Side-chain changes in an antibody Fv modelled against Thalassotalea TusD

The starting design was an antibody Fv positioned against the sulfurtransferase complex subunit TusD from Thalassotalea. All structures, and all gains or losses in binding described here, were computed rather than measured.

Target: MKTIAVMITSSPLSNLTATSIALVEQLAARYDTEVIGVFFYQEGALNASASTAIPADEYQTIKQWQTLHQAHSIPLHLCITAAEKRGLSDDWQDSTNILPEFTVSGLGEFVSLYSAADQVIQL

Starting design: VH: EVQLVESGGGLVQPGGSLRLSCAASEFYVSDREMSWVRQAPGKGLEWVSVIYFSGSIYYADSVKGRFTISRDNSKNTLYLQMNSLRAEDTGVYYCARLFKNAFLYWGQGTLVTVSS VL: DIQMTQSPSSLSASVGDRVTITCQASQDISNYLNWYQQKPGKAPKLLIFDADYLLTGVPSRFSASGSGTDFTFTISSLQPEDIATYYCHQYYSNRWTFGQGTRLEIK

Predicted complex (target, then binder):
């Protein structure tokens, strides 16, 4: 059993993110690998925004992450430092603009989590 | 390496309560589906309960209403609260982590004996 | 609940023999069935996912097949270390059940 962490540093509007979602889906279908999580850093933090509005006739990046989370039990990890730099916060007076499927971590904990994998893949 | 270590088993009278613990290493219990499976002495395996990644919980009919599965992410520990214990609850209780709806990782088990 | 019936309940065979164990579900469970090995005094060990997928690292003498209600587990050439009890497990419903087990002994 090989464990894999997938690092996302591209925005939800990037074609690279769509490619990364397809990769995660393919890895999650394998019996010889375990995706321990998808890790959102840098511009990738924007994938966790509850405020992103993608027209219904375009690629539904956010819905695809939610589907991976629900259907394949893929943890979605967000670095709070990267998120705050981009206007995302998990505690604005008992309110948040971060989607509930994302688990927020401080930078040190975030690094510790993905470093537990046998391999880290970044596109 | 993934490790699961159960504790909290012991001797208890019928009608009593026990709480089993399962300490996990190398992964976070909140990141994975976790389950309890038991085995009476000399008998087969019996699934007890599962907690899914999403937080959804299911129980075997034999324990429903008496047992409660839970997790504490700060302690990285899975629990099984067992109330109103009966003689037929006697057995070894295994903590298991799921992968693709199979019990891929197992603890060593902890013995629960329900006897007068 | 979905009942899983294994046959036989116990079996003795010689080293080198082909061993076949069956598991029958009380309803169609598609391929949502796993196989486990449990050696005496040990926790169970997963061998096969989803009716026929052999877990990496499990010896190739182990195999399985089936779909629907009838499932078969095979050891192509029995080895001394294969002494164990074997279980099938369905996860088709939200109330998972194991077969009663098949105890395998050598000789």
């Amino acid at each position: 059993m090989k464990t894999i962490a997938v690092m996302i540093t591209s925005s939800p509007l990037s074609n690279l993110t769509a490619t990364s979602i397809a990769l995660v889906e393919q890895l999650a279908a394998r019996y010889d690998t375990e995706v321990i999580g998808v890790f959102f850093y840098q511009e990738g933090a924007l994938n966790a925004s509850a405020s992103t509005a993608i027209p219904a006739d375009e690629y539904q990046t956010i819905k695809q992450w939610q589907t991976l989370h629900q259907a394949h039990s893929i943890p979605l990890h967000l670095c709070i430092t990267a998120a705050e730099k981009r206007g995302l916060s998990d505690d604005w007076q008992d309110s948040t603009n971060i989607l509930p499927e994302f688990t927020v971590s401080g930078l040190g904990e975030f690094v510790s989590l993905y470093s537990a994998a046998d391999q880290v893949i970044q596109l | 390496e993934v490790q699961l270590v159960e504790s909290g088993g012991g001797l208890v009278q019928p009608g009593g309560s026990l709480r089993l613990s399962c300490a996990a290493s190398e992964f976070y219990v909140s990141d994975r589906e976790m389950s309890w499976v038991r085995q009476a002495p000399g008998k087969g395996l019996e699934w007890v309960s599962v907690i899914y990644f999403s937080g959804s919980i299911y129980y075997a009919d034999s324990v429903k209403g008496r047992f409660t599965i839970s997790r504490d992410n700060s302690k990285n520990t899975l629990y099984l609260q067992m109330n109103s214990l009966r003689a037929e609850d006697t057995g070894v209780y295994y903590c298991a982590r799921l992968f693709k709806n199979a019990f891929l990782y197992w603890g060593q088990g902890t013995l629960v004996t329900v006897s007068s | 609940d979905i009942q899983m019936t294994q046959s036989p309940s116990s079996l003795s065979a010689s080293v080198g023999d082909r061993v076949t164990i069956t598991c029958q579900a009380s309803q169609d469970i598609s391929n949502y069935l796993n196989w486990y090995q449990q050696k005496p005094g040990k926790a169970p060990k997963l061998l096969i996912f989803d009716a026929d997928y052999l877990l990496t690292g499990v010896p190739s003498r182990f195999s399985a097949s089936g779909s629907g209600t009838d499932f078969t587990f095979t050891i192509s050439s029995l080895q001394p270390e294969d002494i164990a009890t074997y279980y099938c497990h369905q996860y088709y419903s939200n109330r998972w059940t194991f077969g009663q087990g098949t105890r395998l002994e050598i000789k």

Numbering is sequential along each chain; binder residues are marked VH or VL, and all others belong to TusD. Target Y31, in a loop, lay against VH F99 and K100 and VL F49, D50 and Y53. Target E34 formed salt bridges with VH R32 and R97. VH F53 covered the target's H69 and S73–P75, while VH D31 and E33 hydrogen-bonded to H77 and S73, respectively.

Variant 1. VH Y28W/F53W enlarged two aromatics, the CDR-H1 residue touching target L113 and the CDR-H2 residue covering H69, S73, I74 and P75. Per the model, this probably lowered affinity. No reliable pose emerged; one or both indoles may have been too bulky.

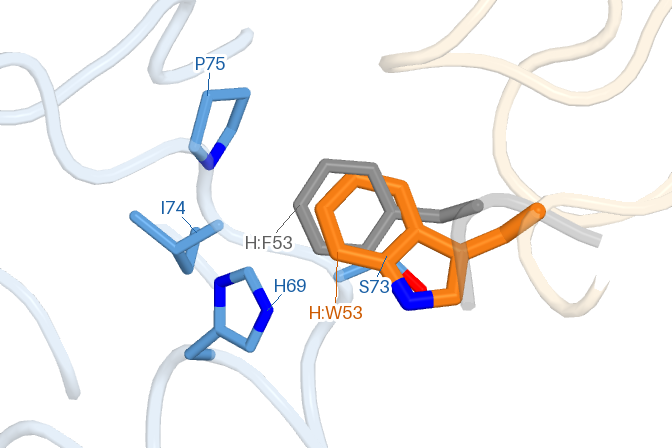
VH F53W beside target H69 and S73–P75, with the old side chain in gray, the new in orange and target residues in blue. In every panel, a dashed line is a polar contact in that particular model; the text follows the consensus of the predictions, so the two can differ.

Variant 2. VH F53L/VL Y32E changed the same CDR-H2 ring and a CDR-L1 tyrosine without steady target contact. In silico, affinity rose greatly, and this became the parent sequence. VH L53 kept the ring's partners, while VL E32 made no lasting contact. A smaller, branched hydrophobe may have fitted better, although neither change was tested alone.

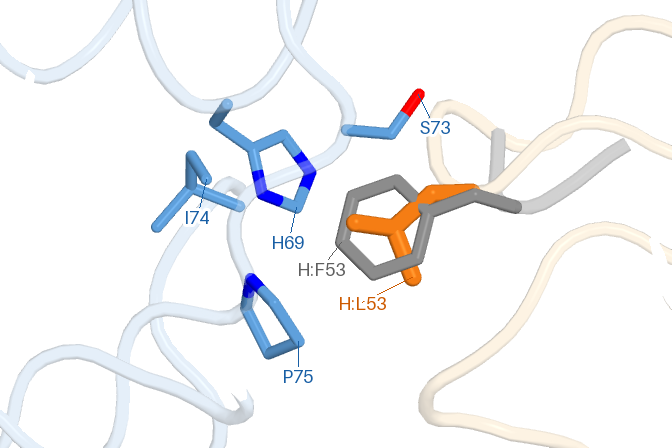
VH F53L beside target H69 and S73–P75.

Variant 3. VH F99D/VL Y53F altered the CDR-H3 ring lying against target M1, Y31 and E34, and a CDR-L2 tyrosine touching Y31. The result was predicted to bind far more loosely than the parent sequence. It could not be placed reliably. Aspartate plausibly removed nonpolar surface and brought a like charge near target E34.

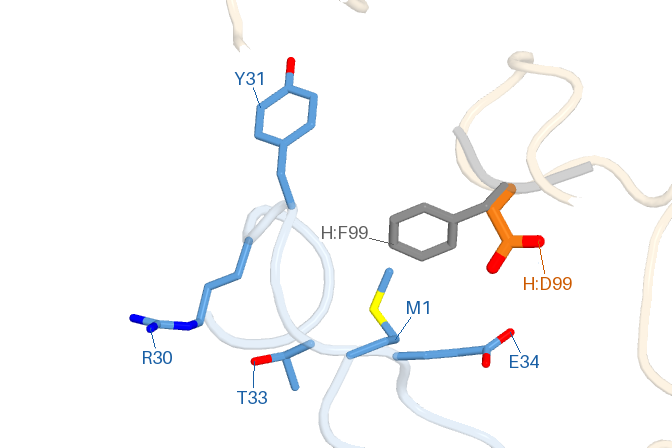
VH F99D overlaid on the earlier pose, near target M1, Y31 and E34.

Variant 4. VH R32P/F99L replaced a CDR-H1 arginine paired with target E34 and the ring against M1, Y31 and E34. This variant probably bound much less strongly in the model. Its pose was uncertain. Proline cannot form the salt bridge and restricts the backbone, either of which could have contributed.

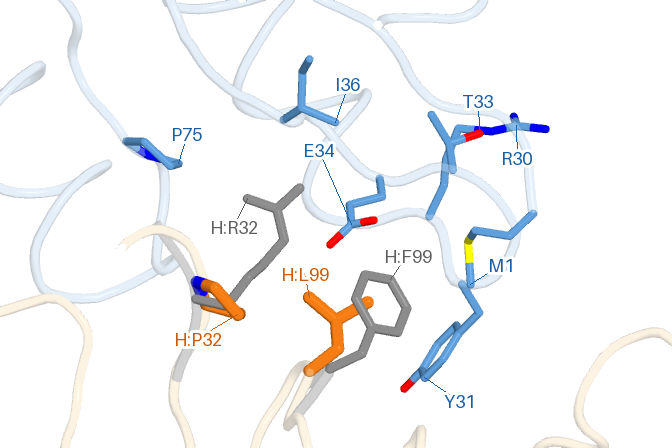
VH R32P/F99L overlaid on the earlier pose, near target M1, Y31, E34 and I36.

Variant 5. VH F99S/VL D50Y changed two neighbours of target Y31, the CDR-H3 ring and a CDR-L2 aspartate hydrogen-bonded to it. With these changes, the complex was expected to be far less stable. No dependable structure resulted. Serine may have left a cavity, and tyrosine may have crowded the hydrogen-bonding site.

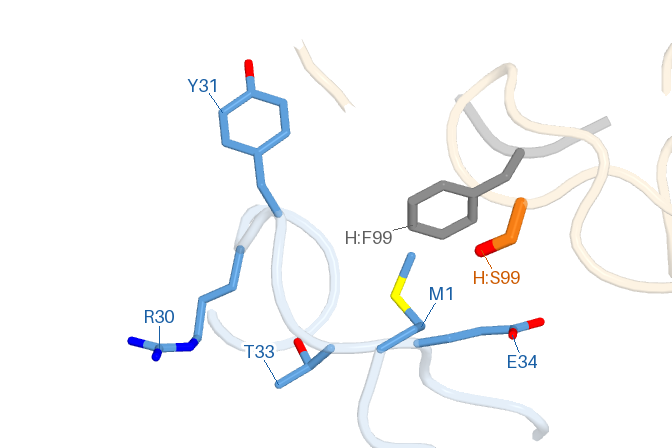
VH F99S near target M1, Y31 and E34.

Variant 6. VH Y28P/K100N replaced the tyrosine touching target L113 and a CDR-H3 lysine that lay along Y31 and hydrogen-bonded to the A28 backbone. Predicted binding suffered greatly. The model found no convincing placement. Asparagine was perhaps too short to serve both of lysine's roles, and proline removed an aromatic surface.

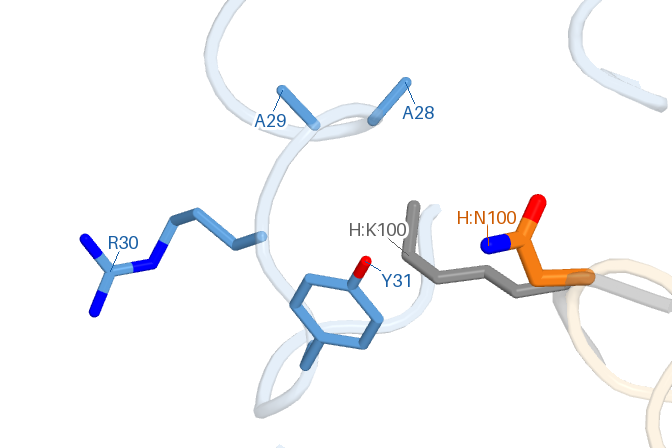
VH K100N overlaid on the earlier pose, near target A28–Y31.

Variant 7. VH Y28F/VL Y53L changed the tyrosines contacting target L113 and Y31, respectively. Per the model, this probably lowered affinity sharply. Yet VH F28 reached target H77, T103 and E109 as well as L113, and VL L53 still touched Y31. These contacts did not explain the loss.

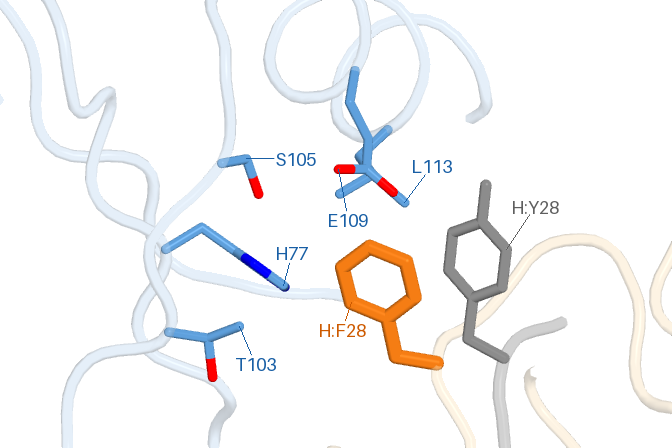
VH Y28F among target H77, T103, E109 and L113.

Variant 8. VH F99L/VL D50N made conservative changes to the ring beside target M1, Y31 and E34 and the aspartate bonded to Y31. In silico, affinity fell steeply. The binding mode was unresolved. This pocket may have needed a flat ring, a charged hydrogen-bond acceptor, or both.

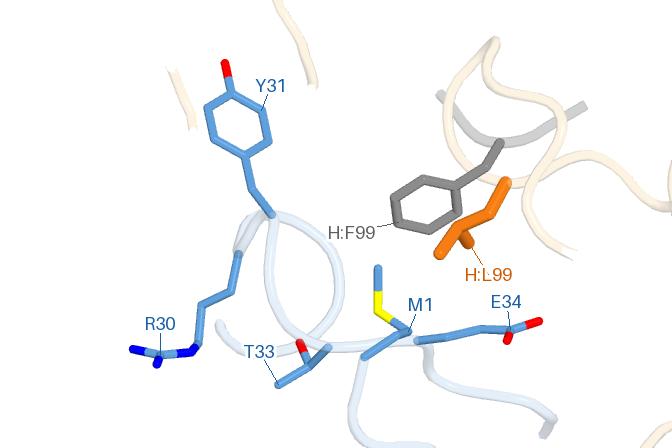
VH F99L near target M1, Y31 and E34.

Variant 9. VH S56D/VL Y91H changed CDR-H2 and CDR-L3 residues that had no persistent target contact. The resulting Fv was predicted to be a tighter binder and became the parent sequence. Neither new residue engaged TusD steadily, so any benefit was presumably indirect, perhaps through loop shape or charge.

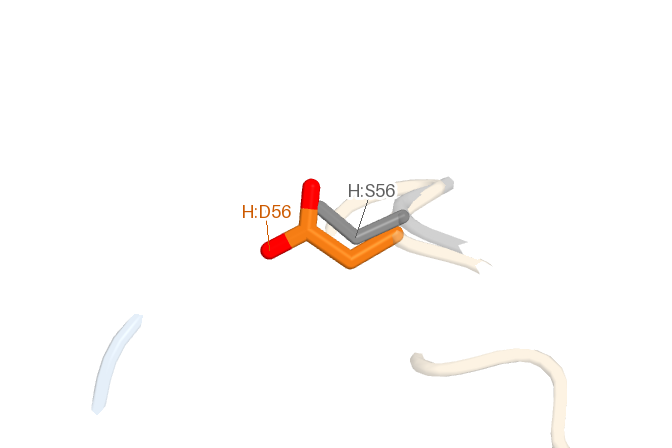
VH S56D, with no target residue close enough to be drawn.

Variant 10. VH Y28P/D31L replaced the tyrosine, now against target E109 and L113, and the CDR-H1 aspartate that touched P75 and hydrogen-bonded to H77. This variant probably bound less strongly in the model. VH P28 lost steady contact, and VH L31 met P75 and H77 without the hydrogen bond. Nonpolar contact apparently did not compensate for these losses.

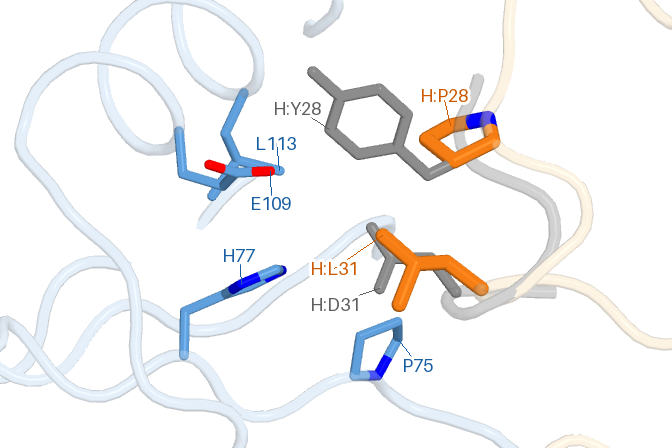
VH Y28P/D31L near target P75, H77, E109 and L113.

Variant 11. VH E33D/VL F49L shortened the CDR-H1 acid bonded to target S73 and replaced a framework ring touching Y31. The complex was expected to be more stable, and both changes entered the parent sequence. Both contacts persisted, while VH Y28 left target L113 to rest against and hydrogen-bond with S112. The smaller side chains may have let the Fv settle more favourably.

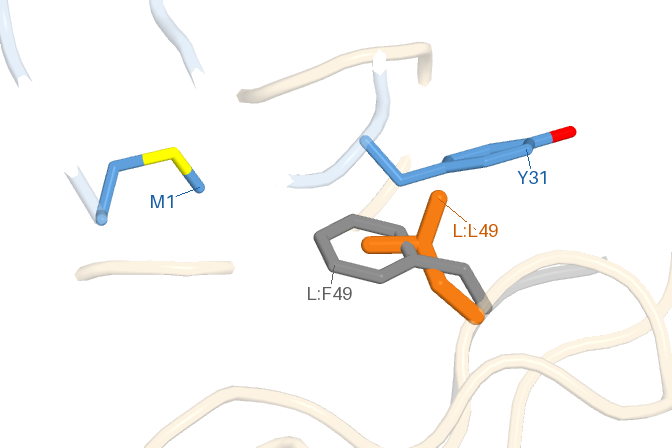
VL F49L near target M1 and Y31.

Variant 12. VH Y52A/F99L changed a CDR-H2 tyrosine that grazed target S73 and the ring contacting M1, Y31, T33 and E34. Predicted binding suffered. VH A52 made no steady contact, and VH L99 retained only M1 and E34. VH K100 gained backbone bonds to target R30 and T33, but VH R32 lost its bond to the I36 backbone and VH Y28 returned from S112 to L113. Leucine seemed unable to span the ring's site.

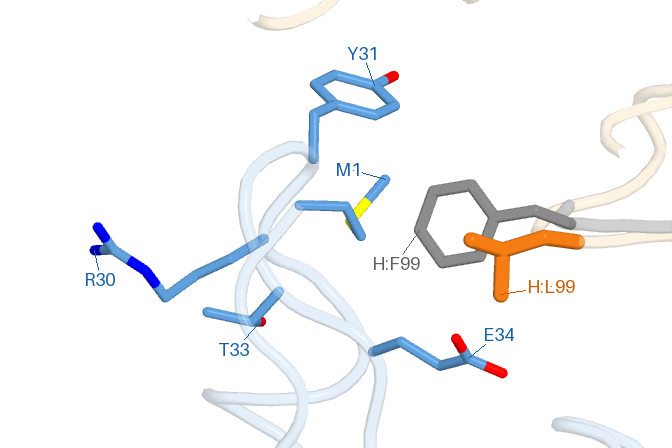
VH F99L near target M1, Y31, T33 and E34.

Variant 13. VH L53D/VL Y53M replaced the leucine over target H69 and S73–P75 and the tyrosine against Y31. Per the model, this probably reduced affinity severely. No trustworthy pose was obtained. Burying a carboxylate against target I74 and P75 would likely be costly, and methionine offered Y31 no ring.

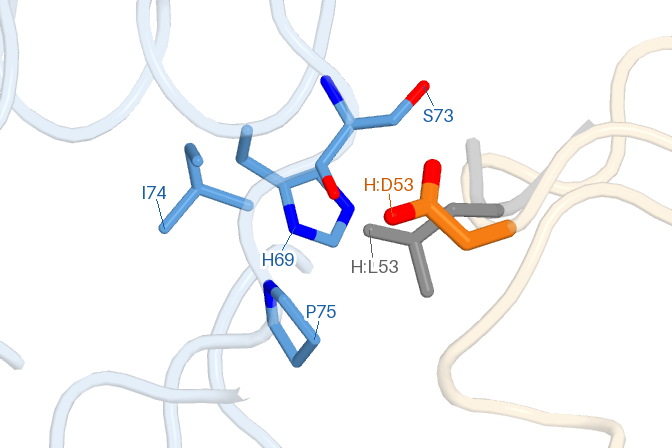
VH L53D overlaid on the earlier pose, near target H69 and S73–P75.

Variant 14. VH D33Y/K100I changed the hydrogen-bond partners of target S73 and the A28 backbone. In silico, affinity dropped markedly. The Fv had no well-defined placement. Tyrosine may have overfilled a site suited to small acids, and isoleucine has no side-chain donor for a backbone carbonyl.

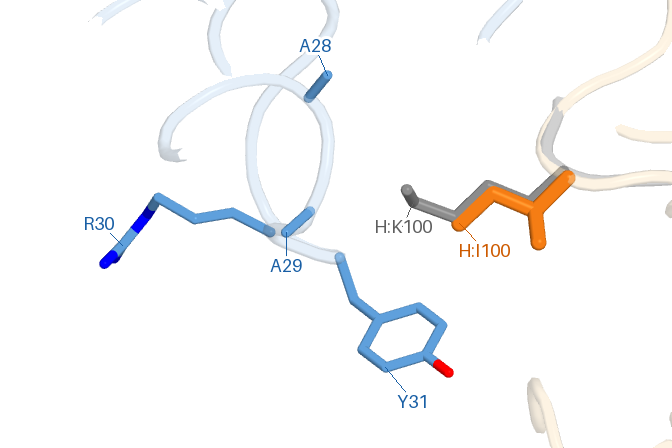
VH K100I overlaid on the earlier pose, near target A28–Y31.

Variant 15. VH L53S/L104F altered the leucine covering target H69 and S73–P75 and a CDR-H3 leucine that brushed M1. The product was predicted to be a much looser binder than the parent sequence. Its orientation remained uncertain. Serine probably covered too little of the patch, although the added ring may also have interfered.

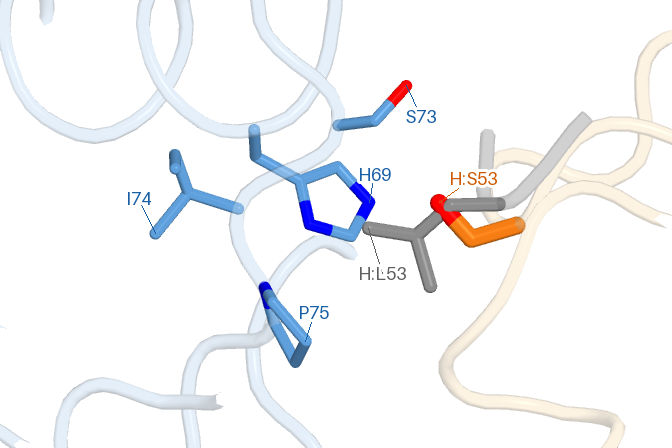
VH L53S overlaid on the earlier pose, near target H69 and S73–P75.

Variant 16. VH D31Y/L53Q changed both residues contacting target P75, the first also bonded to H77 and the second also covering H69, S73 and I74. This variant probably bound far less strongly in the model. VH Y31 touched target H77 and L113 without hydrogen bonding, VH Q53 kept only P75, and VH Y28 lost its bond to S112. A polar amide seemed a poor substitute for leucine.

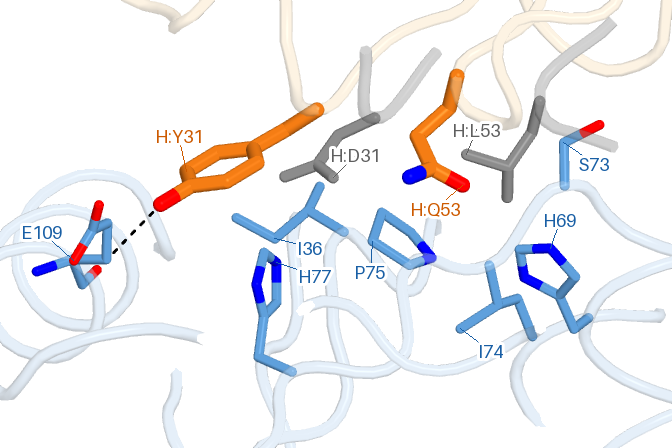
VH D31Y/L53Q near target H69, S73–P75 and H77.

Variant 17. VH S54N/VL Y53V changed a CDR-H2 serine at the fringe of target H69 and Q70 and the tyrosine against Y31. The complex was expected to be much less stable. The pose shifted, neither new residue held a contact, and VH Y28 and R32 lost their links to target S112 and I36, respectively. Valine may have been too short to support target Y31.

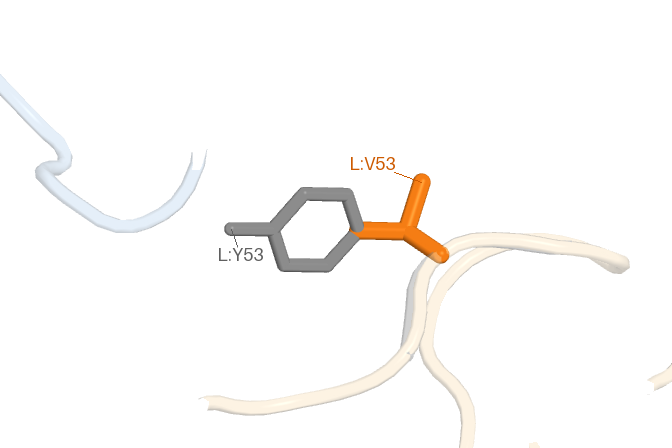
VL Y53V with the previous binder overlaid on the new pose and no target residue close enough to be drawn.

The best design was variant 11, carrying VH E33D/F53L/S56D and VL Y32E/F49L/Y91H. Its interface was modelled with confidence, and it was predicted to bind far better than the starting design.

Final design: VH: EVQLVESGGGLVQPGGSLRLSCAASEFYVSDRDMSWVRQAPGKGLEWVSVIYLSGDIYYADSVKGRFTISRDNSKNTLYLQMNSLRAEDTGVYYCARLFKNAFLYWGQGTLVTVSS VL: DIQMTQSPSSLSASVGDRVTITCQASQDISNELNWYQQKPGKAPKLLILDADYLLTGVPSRFSASGSGTDFTFTISSLQPEDIATYYCHQHYSNRWTFGQGTRLEIK

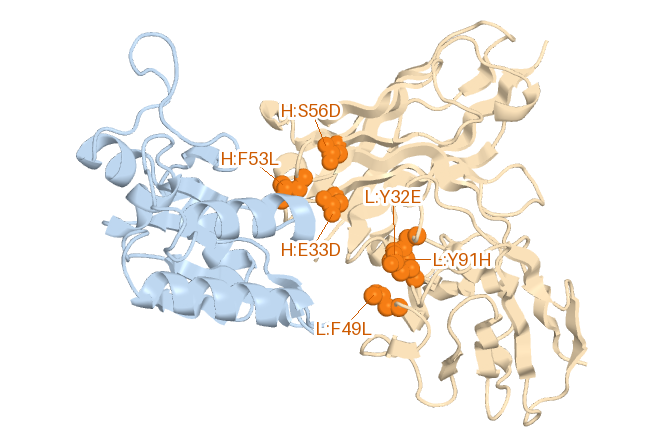
The final complex, with TusD in pale blue, the Fv in pale orange and side chains differing from the start as orange spheres.

Because changes came in pairs, preferences at single positions remain inferences. The predictions favoured enclosing target Y31 with aromatics at VH 99 and VL 53, a hydrogen-bonding aspartate at VL 50, leucine at VL 49, and a long lysine at VH 100 that also reached the A28 backbone. Target E34 was met by arginines at VH 32 and 97. The H69 and S73–P75 patch favoured a medium-sized hydrophobe at VH 53, flanked by aspartates at VH 31 and 33 bonding to H77 and S73. Tyrosine at VH 28 supplied both a ring and a hydrogen bond near target E109 and S112.

The predictions argued against replacing VH F99, VH Y28 or VL Y53, even conservatively, against polar or oversized residues at VH 53, and against giving up the polar anchors. Predicted gains came from pairs that trimmed contacting side chains while preserving their interactions, or that altered residues outside the steady interface.